Varying an antibody Fv against a DUF2653 domain-containing protein

A helical methionine, touched by two tryptophans of the starting antibody, marked the modelled binding site on a DUF2653 domain-containing protein from Bacilli. Around it lay helical phenylalanines, a leucine and several charged residues, along with a stretch of strand. The structures and binding effects described here were all predicted by computation, and none was measured.

Target sequence: MEKLTLLEQDLINAVCLFHAKFKNTAPEDVEVELMYDDVAGYSAEAFYNGQLDVYNSVNFIMALRLYIDEQLGRDSMSARISLAIDDEEGMIAHVEF

Starting Fv: VH: EVQLVQSGAEVKKPGSSVKVSCKASGYTNNVYWIHWVRQAPGQGLEWIGEIFVYWETTKYNQKFKDRATLTVDKSTSTAYMELSSLRSEDTAVYYCARSPPPDHSYGFDVWGQGTLVTVSS VL: DIQMTQSPSSVSASVGDRVTITCKASQSIDDNLAWYQQKPGKSPKLLIYKAGNLGSGVPSRFSDSGSGTDFTLTISSLQPEDFATYFCQQNYDDPWTFGGGTKVEIK

The predicted pose of the binder on its target:
């Protein structure tokens, strides 16, 4: 199986790009903070135009799938995606095709 | 402004099929769901199914799974609902509606004008 | 399937009245509830989503409360344009089911 690691900036970019499509705006207008909680798990917060939107783990993965399709040119629907915390890299995603 | 415009009213005989179109305009991307919902005369609303336009993935209400087919033509931004083996109880107004990502908790925020389908002999 | 039970089925009210409509889910749906307004011959219009969040362009006289199984839509001061049928909808688990509707009529 082919493996790919998305780094923290890739995750931030993925949510920015996804949220910009949702808000019909430019990705540079979106601010994103990545979050981890022992109970709620992985999430991201997107801030645009005075409004905060929360991406839970399911929605966060959806943003990553779109990123894989559009930015990496790969078939995200065939991929297994798992989020993790790396000691040096921060929050990352493991992608297996 | 985002709009959904549906095809015109249809009169069908029992046992036939109907295909209703729903054209999206004012969108800049294909990242959303199109849902199909029907309303029989004087009745409530019934969800038929959905299609996520970007990946063209579908989910159906089990009641309609064997008779309904949802498709999309991304080049024209047009969604279609086909319902086969029509019966008189399928007489209803059929709506398309949009829900934005990332999930359905944001509701169906844009609705088409509805398409009356009448099934009679 | 999650059943959504609305009450009352109809309400007669005057302009300026406070109107309350209830919606009960057959199981907990957390805050995964939406409210829609439908005028005769028109398609539904989203009022509230994710219990408590107003849809785009929706006046602040519309509000809701509740979580879990019991939800309430409130129109604080009824306006002439608010005479319509109102539906709740759960989006917790498919199929996405609707309440039977509540018709708000002029008295």
């Amino acid at each position: 199986m082919e493996k790919l690691t998305l780094l923290e900036q890739d995750l931030i970019n993925a949510v920015c790009l996804f949220h910009a499509k949702f808000k019909n705006t430019a990705p540079e207008d979106v601010e994103v903070e990545l979050m981890y909680d022992d109970v709620a798990g992985y999430s991201a917060e997107a801030f645009y135009n005075g409004q905060l939107d929360v991406y839970n783990s399911v929605n966060f993965i959806m943003a990553l799938r779109l990123y894989i399709d559009e930015q990496l040119g790969r078939d995200s629907m065939s991929a297994r995606i798992s989020l993790a915390i790396d000691d040096e890299e921060g929050m990352i995603a493991h992608v297996e095709f | 402004e985002v709009q959904l415009v549906q095809s015109g009213a249809e009169v069908k005989k029992p046992g036939s099929s109907v295909k209703v179109s729903c054209k999206a305009s004012g969108y800049t991307n294909n990242v959303y769901w199109i849902h199909w919902v029907r309303q029989a005369p004087g009745q409530g609303l019934e969800w038929i199914g959905e299609i996520f336009v970007y990946w063209e993935t579908t989910k159906y209400n089990q009641k309609f799974k064997d008779r309904a087919t949802l498709t999309v033509d991304k080049s024209t931004s047009t969604a279609y609902m086909e319902l086969s083996s029509l019966r008189s109880e399928d007489t209803a107004v059929y709506y398309c509606a949009r829900s934005p990502p990332p999930d359905h908790s944001y509701g169906f925020d844009v609705w088409g004008q509805g398409t009356l389908v009448t099934v009679s002999s | 399937d999650i059943q959504m039970t609305q009450s009352p089925s109809s309400v007669s009210a005057s302009v300026g009245d406070r109107v309350t409509i209830t919606c009960k889910a057959s199981q907990s749906i957390d805050d995964n509830l939406a409210w829609y307004q439908q005028k005769p011959g028109k398609s539904p219009k989203l009022l509230i989503y994710k219990a408590g969040n107003l849809g785009s362009g929706v006046p602040s006289r519309f509000s809701d409360s509740g979580s879990g199984t019991d939800f309430t839509l409130t129109i604080s001061s009824l306006q002439p344009e608010d005479f319509a049928t109102y539906f709740c909808q759960q989006n917790y688990d498919d199929p996405w089911t609707f309440g039977g509707g509540t018709k708000v009529e002029i008295k």

Binder residues carry H: for the heavy chain or L: for the light chain, while target residues, such as that methionine, M62, have no prefix. Numbering runs sequentially along each chain and follows no antibody scheme. Each candidate was made from the baseline, the best design up to that point, and compared with it. Only an improvement was carried forward.

The first candidate carried H:V31K in CDR-H1, where the valine rested against F18, K21 and L66. The mutation was predicted to destabilize the complex. No reliable binding pose emerged, but a positive charge was probably a poor match for a largely hydrophobic patch bordered by the target's own lysine.

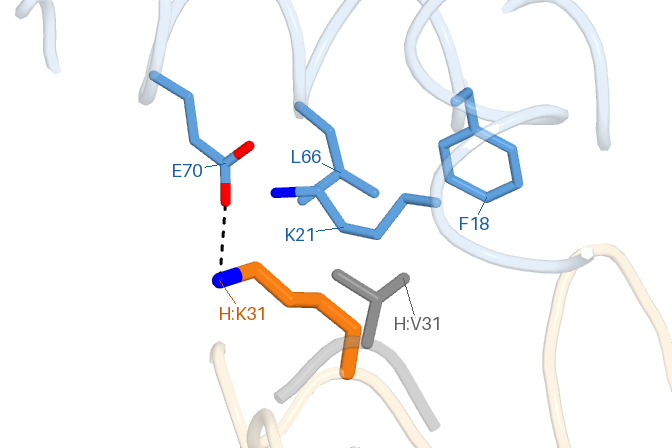
H:V31K near F18, K21, L66 and E70, with the old side chain in gray, the new one in orange and target residues in blue. Each close-up shows one of several predicted models, with close polar atoms joined by dashes; a bond that most other predictions lack is treated as absent in the text.

In the light-chain framework, L:Y49W enlarged a tyrosine that only grazed Q51. Predicted stability was essentially unchanged, and the tyrosine stayed. Tryptophan also just brushed Q51, suggesting that this position was too peripheral to use the extra surface. Elsewhere, H:F52 met M62 and the H:P102 backbone hydrogen-bonded to N59, without evident benefit.

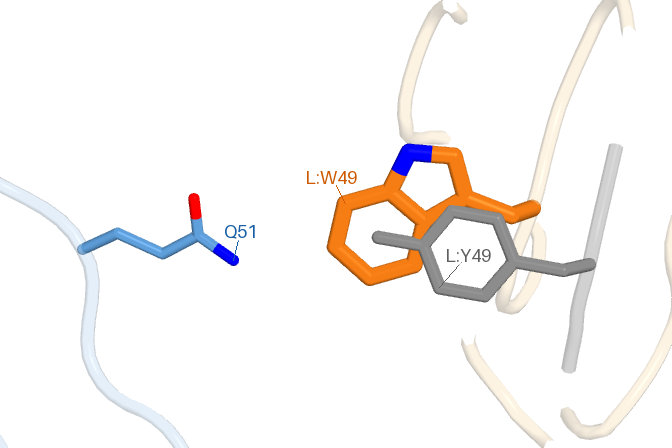
L:Y49W beside target residue Q51.

H:Y54A removed a CDR-H2 ring that lay across L66, D69 and E70. This candidate was expected to be a much weaker binder. It could not be placed on the target with confidence, plausibly because a methyl group could not cover the helix surface as the ring had.

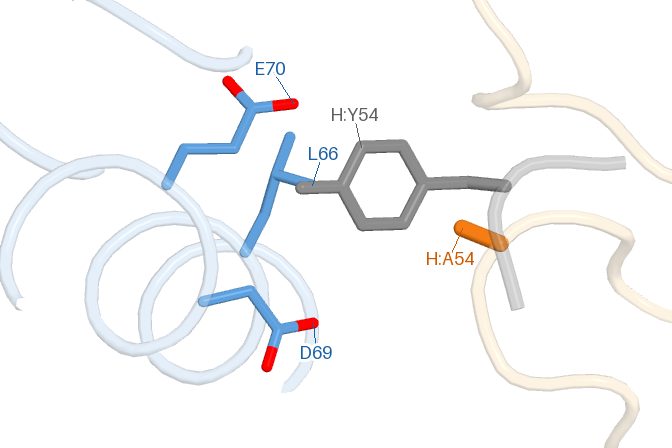
H:Y54A with target residues L66, D69 and E70.

Next door, H:W55V replaced a tryptophan that packed against M62, R65 and M77 and hydrogen-bonded to D69. The change was predicted to destabilize the complex severely. The resulting pose was uncertain, though a short, branched valine seemed unlikely to reach both methionines.

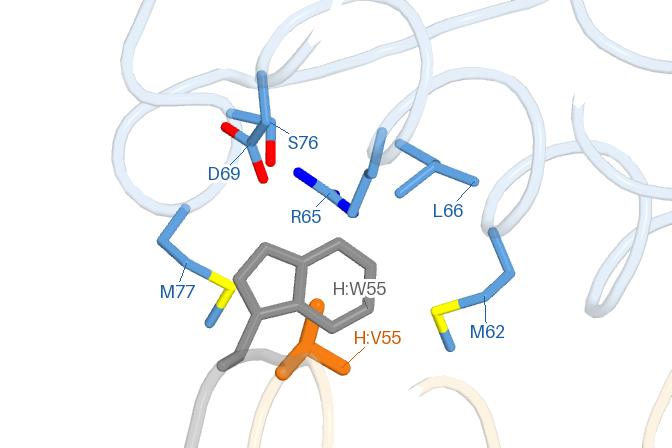
H:W55V among target residues M62, R65, L66, D69, S76 and M77.

With H:V31W, the largest side chain took the valine's place against F18, K21 and L66. A far weaker binder was expected, and no dependable pose was found. Hydrophobic character alone appeared insufficient here, since a rigid indole was probably too bulky for the space.

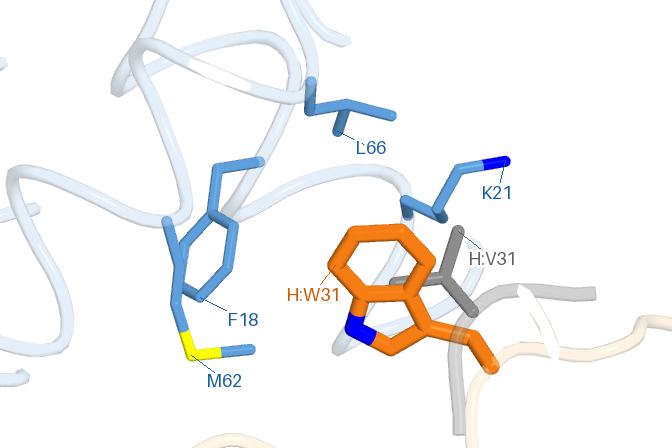
H:V31W with target residues F18, K21, M62 and L66.

H:Y54W exchanged one aromatic for another over L66, D69 and E70. The candidate was expected to bind about as well as the baseline, which kept its tyrosine. Tryptophan still covered L66 and E70 and formed a hydrogen bond to D69. Either ring apparently served, each offering a flat face to the leucine and a donor to the neighboring acids.

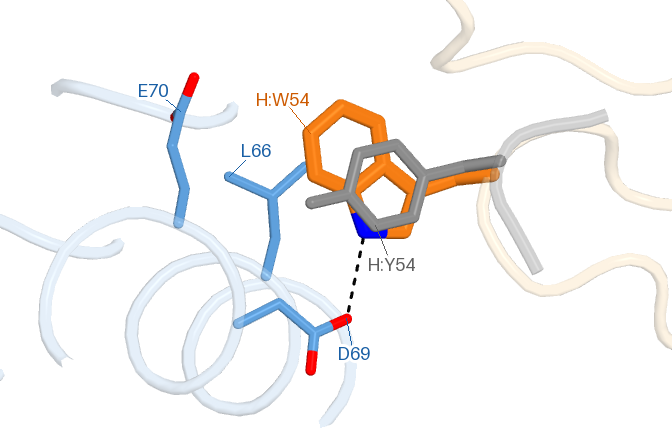
H:Y54W alongside target residues L66, D69 and E70.

H:W55F put a smaller ring, with no hydrogen-bond donor, where tryptophan touched M62, R65 and M77 and bonded to D69. It was predicted to stabilize the complex greatly and became part of the baseline. Phenylalanine gave up the D69 bond but kept the packing and added L66. Meanwhile H:F52 gained contact with M62, and H:P102 traded its packing against N59 for contact with D53 and a backbone hydrogen bond to N59. The compact ring may have fitted the methionines more snugly and let neighboring loops settle, while retaining the reach that valine lacked.

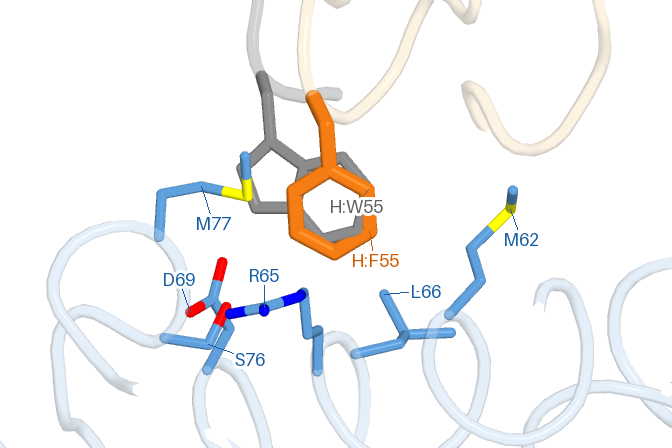
H:W55F among target residues M62, R65, L66, D69, S76 and M77.

On this baseline, H:Y54I replaced a tyrosine that touched L66, D69 and E70 and now also hydrogen-bonded to E70. The candidate was expected to be a much weaker binder. The antibody adopted a different pose, with the isoleucine against Y55 and N59. A branched aliphatic group, lacking both ring and donor, presumably could not hold the original arrangement.

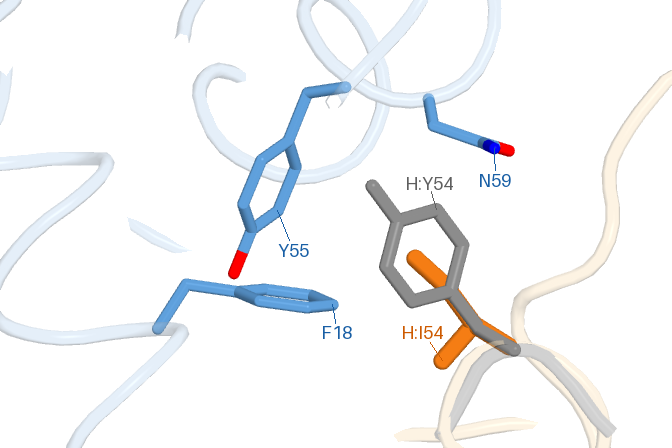
H:Y54I near target residues F18, Y55 and N59, with the old binder laid onto the new pose.

H:V31L lengthened the CDR-H1 valine, which at this stage contacted F18 and K21. The mutation was predicted to stabilize the complex, so it joined H:W55F in the baseline. Leucine lay against K21 and L66. Its extra carbon probably extended the reach to L66 without the charge of lysine or the bulk of tryptophan.

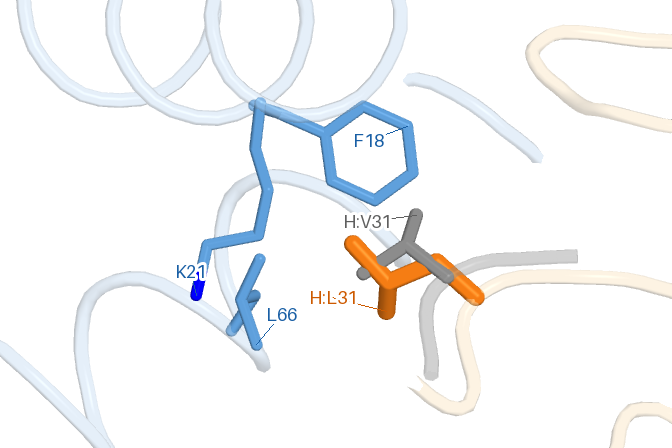
H:V31L with target residues F18, K21 and L66.

H:L31Y then substituted a phenol ring for the leucine that touched K21 and L66. A weaker binder was expected, and leucine remained. Tyrosine preserved those contacts and even added a hydrogen bond to E70, so the contacts alone did not explain the loss. As with tryptophan, a rigid ring may have suited this space less well than an aliphatic chain.

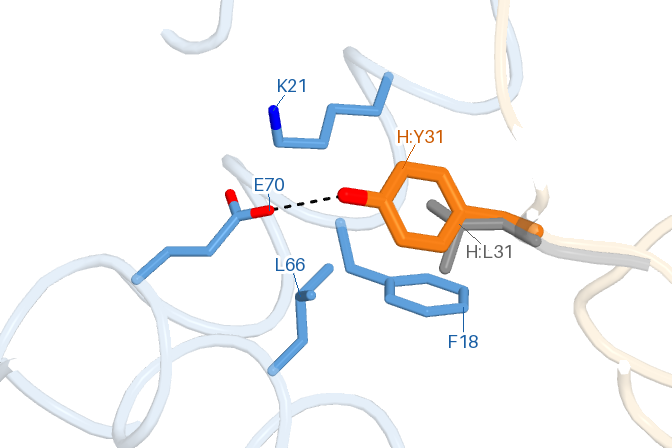
H:L31Y with target residues F18, K21, L66 and E70.

In CDR-H3, H:P100A trimmed a proline that leaned on F22. This was predicted neither to stabilize nor to destabilize the complex appreciably, and the baseline stood. Alanine made no lasting contact with the target, implying that the proline's contact had contributed little.

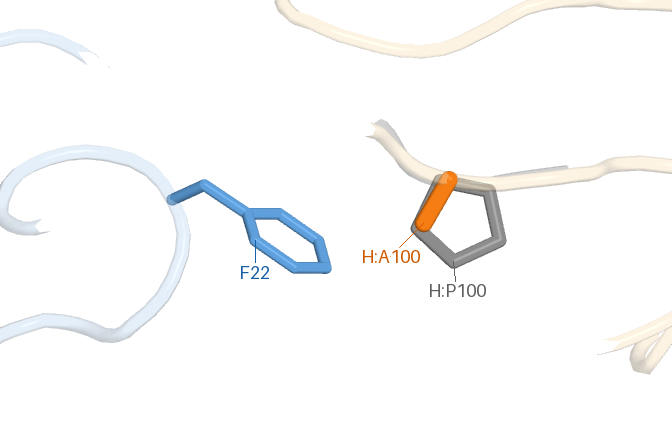
H:P100A beside target residue F22.

Further along the loop, H:P102K changed a proline that touched F22, D53 and Y55 and hydrogen-bonded through its backbone to N59. The prediction was a destabilized complex. Lysine kept the same packing partners but bonded to the backbone of V54 instead of to N59, and H:Y106 lost its packing against Q51 and D53. Proline's rigidity may have helped present the loop to the target's strand.

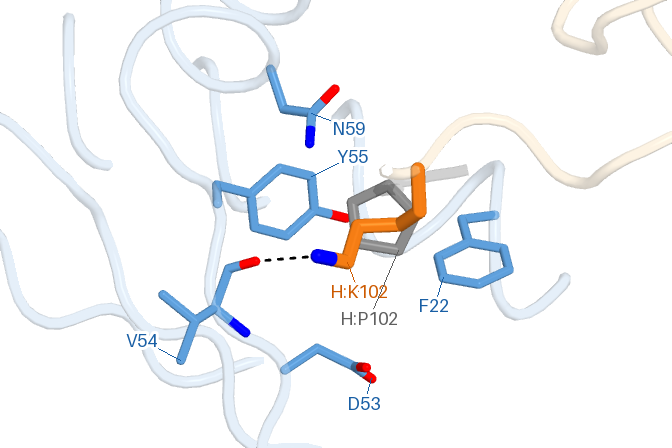
H:P102K with target residues F22, D53, V54, Y55 and N59.

H:N29S shortened a CDR-H1 asparagine that had touched K21 in the starting design but had no persistent target contact in the current baseline. The candidate was expected to be a stronger binder, and the serine was carried forward. It only skimmed K21 and F22, too lightly to account clearly for the gain. A small polar residue may simply have let the loop sit more comfortably.

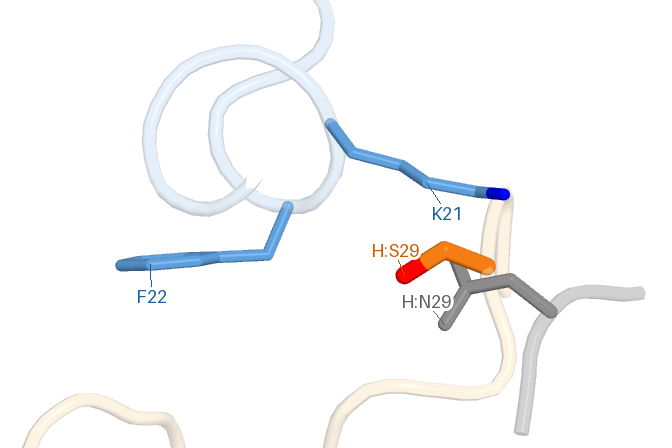
H:N29S near target residues K21 and F22.

H:P101Y introduced a large aromatic at the CDR-H3 proline nestled against F18 and F22. It was predicted to destabilize the complex strongly. With no trustworthy pose the cause remained uncertain, but tyrosine could have crowded the phenylalanines while also removing a constraint on the loop's shape.

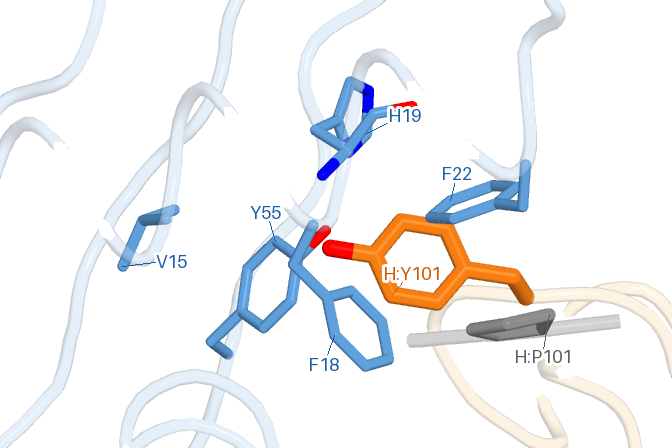
H:P101Y laid onto the earlier design's pose, with target residues V15, F18, H19, F22 and Y55.

H:F52A stripped the ring from a CDR-H2 residue in contact with M62. The result was expected to be a far weaker binder. Alanine no longer engaged the target consistently, and a new contact between H:Y106 and F22 did not compensate. Aromatic rings pack well against methionine's polarizable sulfur, and losing this one probably left a gap beside M62.

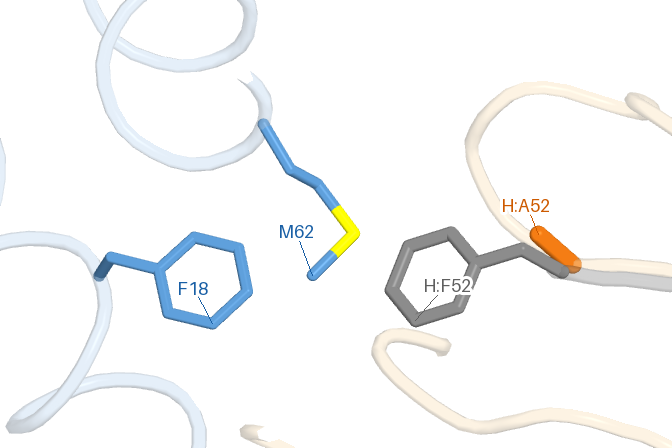
H:F52A with target residues F18 and M62.

H:Y54A was tried again, now on a baseline whose tyrosine rested on L66 and hydrogen-bonded to D69 and E70. Once more it was predicted to destabilize the complex severely, and no convincing pose emerged. The mutations adopted in between had apparently not reduced the reliance on this ring.

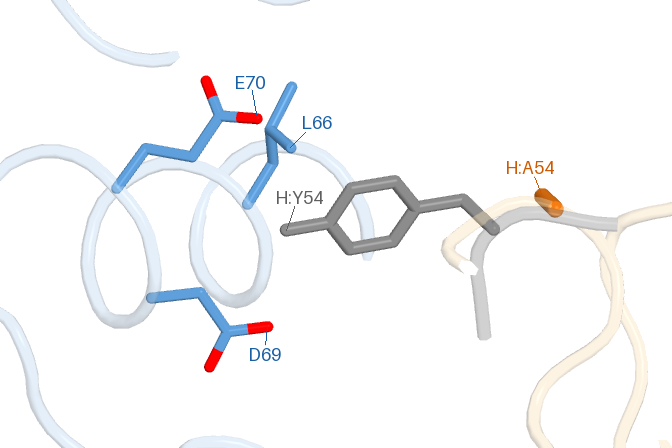
H:Y54A shown with target residues L66, D69 and E70.

H:W33Y reduced the size of a CDR-H1 aromatic that packed against M62. This candidate was expected to be a weaker binder. Tyrosine made only glancing contact with N59 and M62, although H:P102 picked up packing against N59. The broader indole was probably needed to reach the methionine properly from this position.

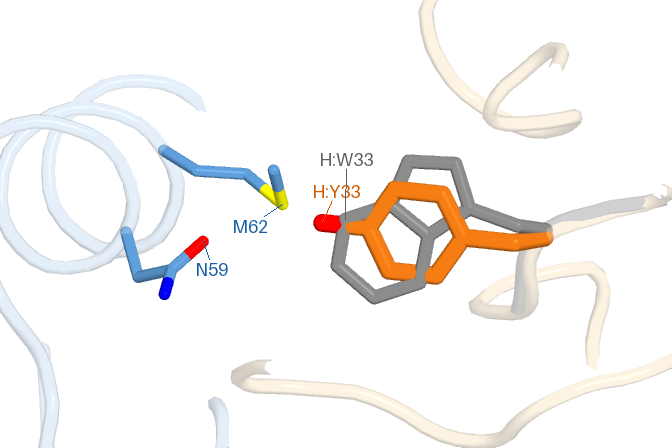
H:W33Y with target residues N59 and M62.

H:S29V placed a branched hydrophobic residue where serine lightly touched K21 and F22. A large destabilization of the complex was predicted, and serine stayed. Valine found no consistent partner on the target, and H:L31 lost contact with F18 and L66. The harm therefore looked indirect, with branching close to the backbone perhaps shifting CDR-H1.

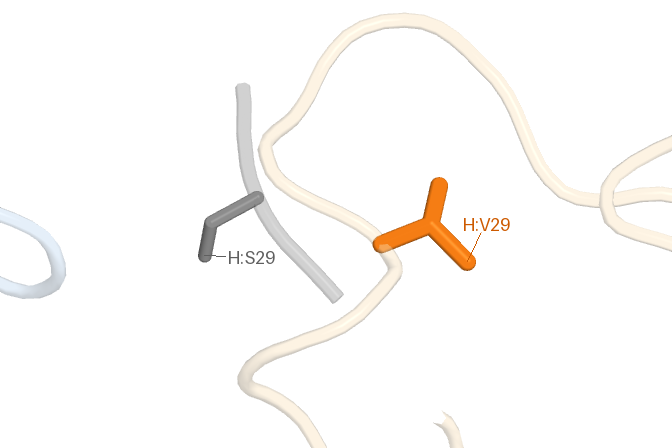
H:S29V with the old binder laid onto the new pose and no target residue close enough to be drawn.

The best design overall combined H:N29S, H:V31L and H:W55F with an unchanged light chain. It had a confidently modelled interface and was expected to be a much stronger binder than the starting Fv.

Final Fv: VH: EVQLVQSGAEVKKPGSSVKVSCKASGYTSNLYWIHWVRQAPGQGLEWIGEIFVYFETTKYNQKFKDRATLTVDKSTSTAYMELSSLRSEDTAVYYCARSPPPDHSYGFDVWGQGTLVTVSS VL: DIQMTQSPSSVSASVGDRVTITCKASQSIDDNLAWYQQKPGKSPKLLIYKAGNLGSGVPSRFSDSGSGTDFTLTISSLQPEDFATYFCQQNYDDPWTFGGGTKVEIK

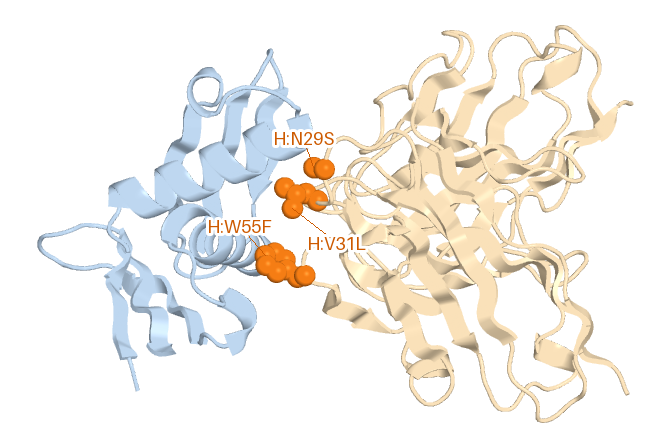
The whole final complex, with the target in pale blue, the binder in pale orange and the side chains from H:N29S, H:V31L and H:W55F as orange spheres.

Taken together, the predictions favored a heavy-chain interface that surrounded M62 with the aromatic rings of H:W33, H:F52 and H:F55. The preferred size depended on position: tryptophan did better than tyrosine at H:33, whereas phenylalanine did far better than tryptophan at H:55, where it also met R65, L66 and M77. H:54 called for an aromatic with a donor, tyrosine or tryptophan, to cover L66 and reach D69 or E70. In CDR-H1, the preference was for a medium aliphatic leucine at H:31, against F18, K21, F22 and L66, and a small serine at H:29. In CDR-H3, H:P101 lay against F18 and F22, while H:P102 and H:Y106 engaged the strand around D53.

The predictions argued against removing the CDR-H2 rings, putting lysine or an aromatic at H:31, placing valine at H:29, or exchanging H:P101 or H:P102 for a large side chain. H:100 and L:49 tolerated the mutations tried but offered no gain. A new hydrogen bond did not by itself bring a better prediction, and this surface seemed chiefly to reward side chains of well-matched size and shape.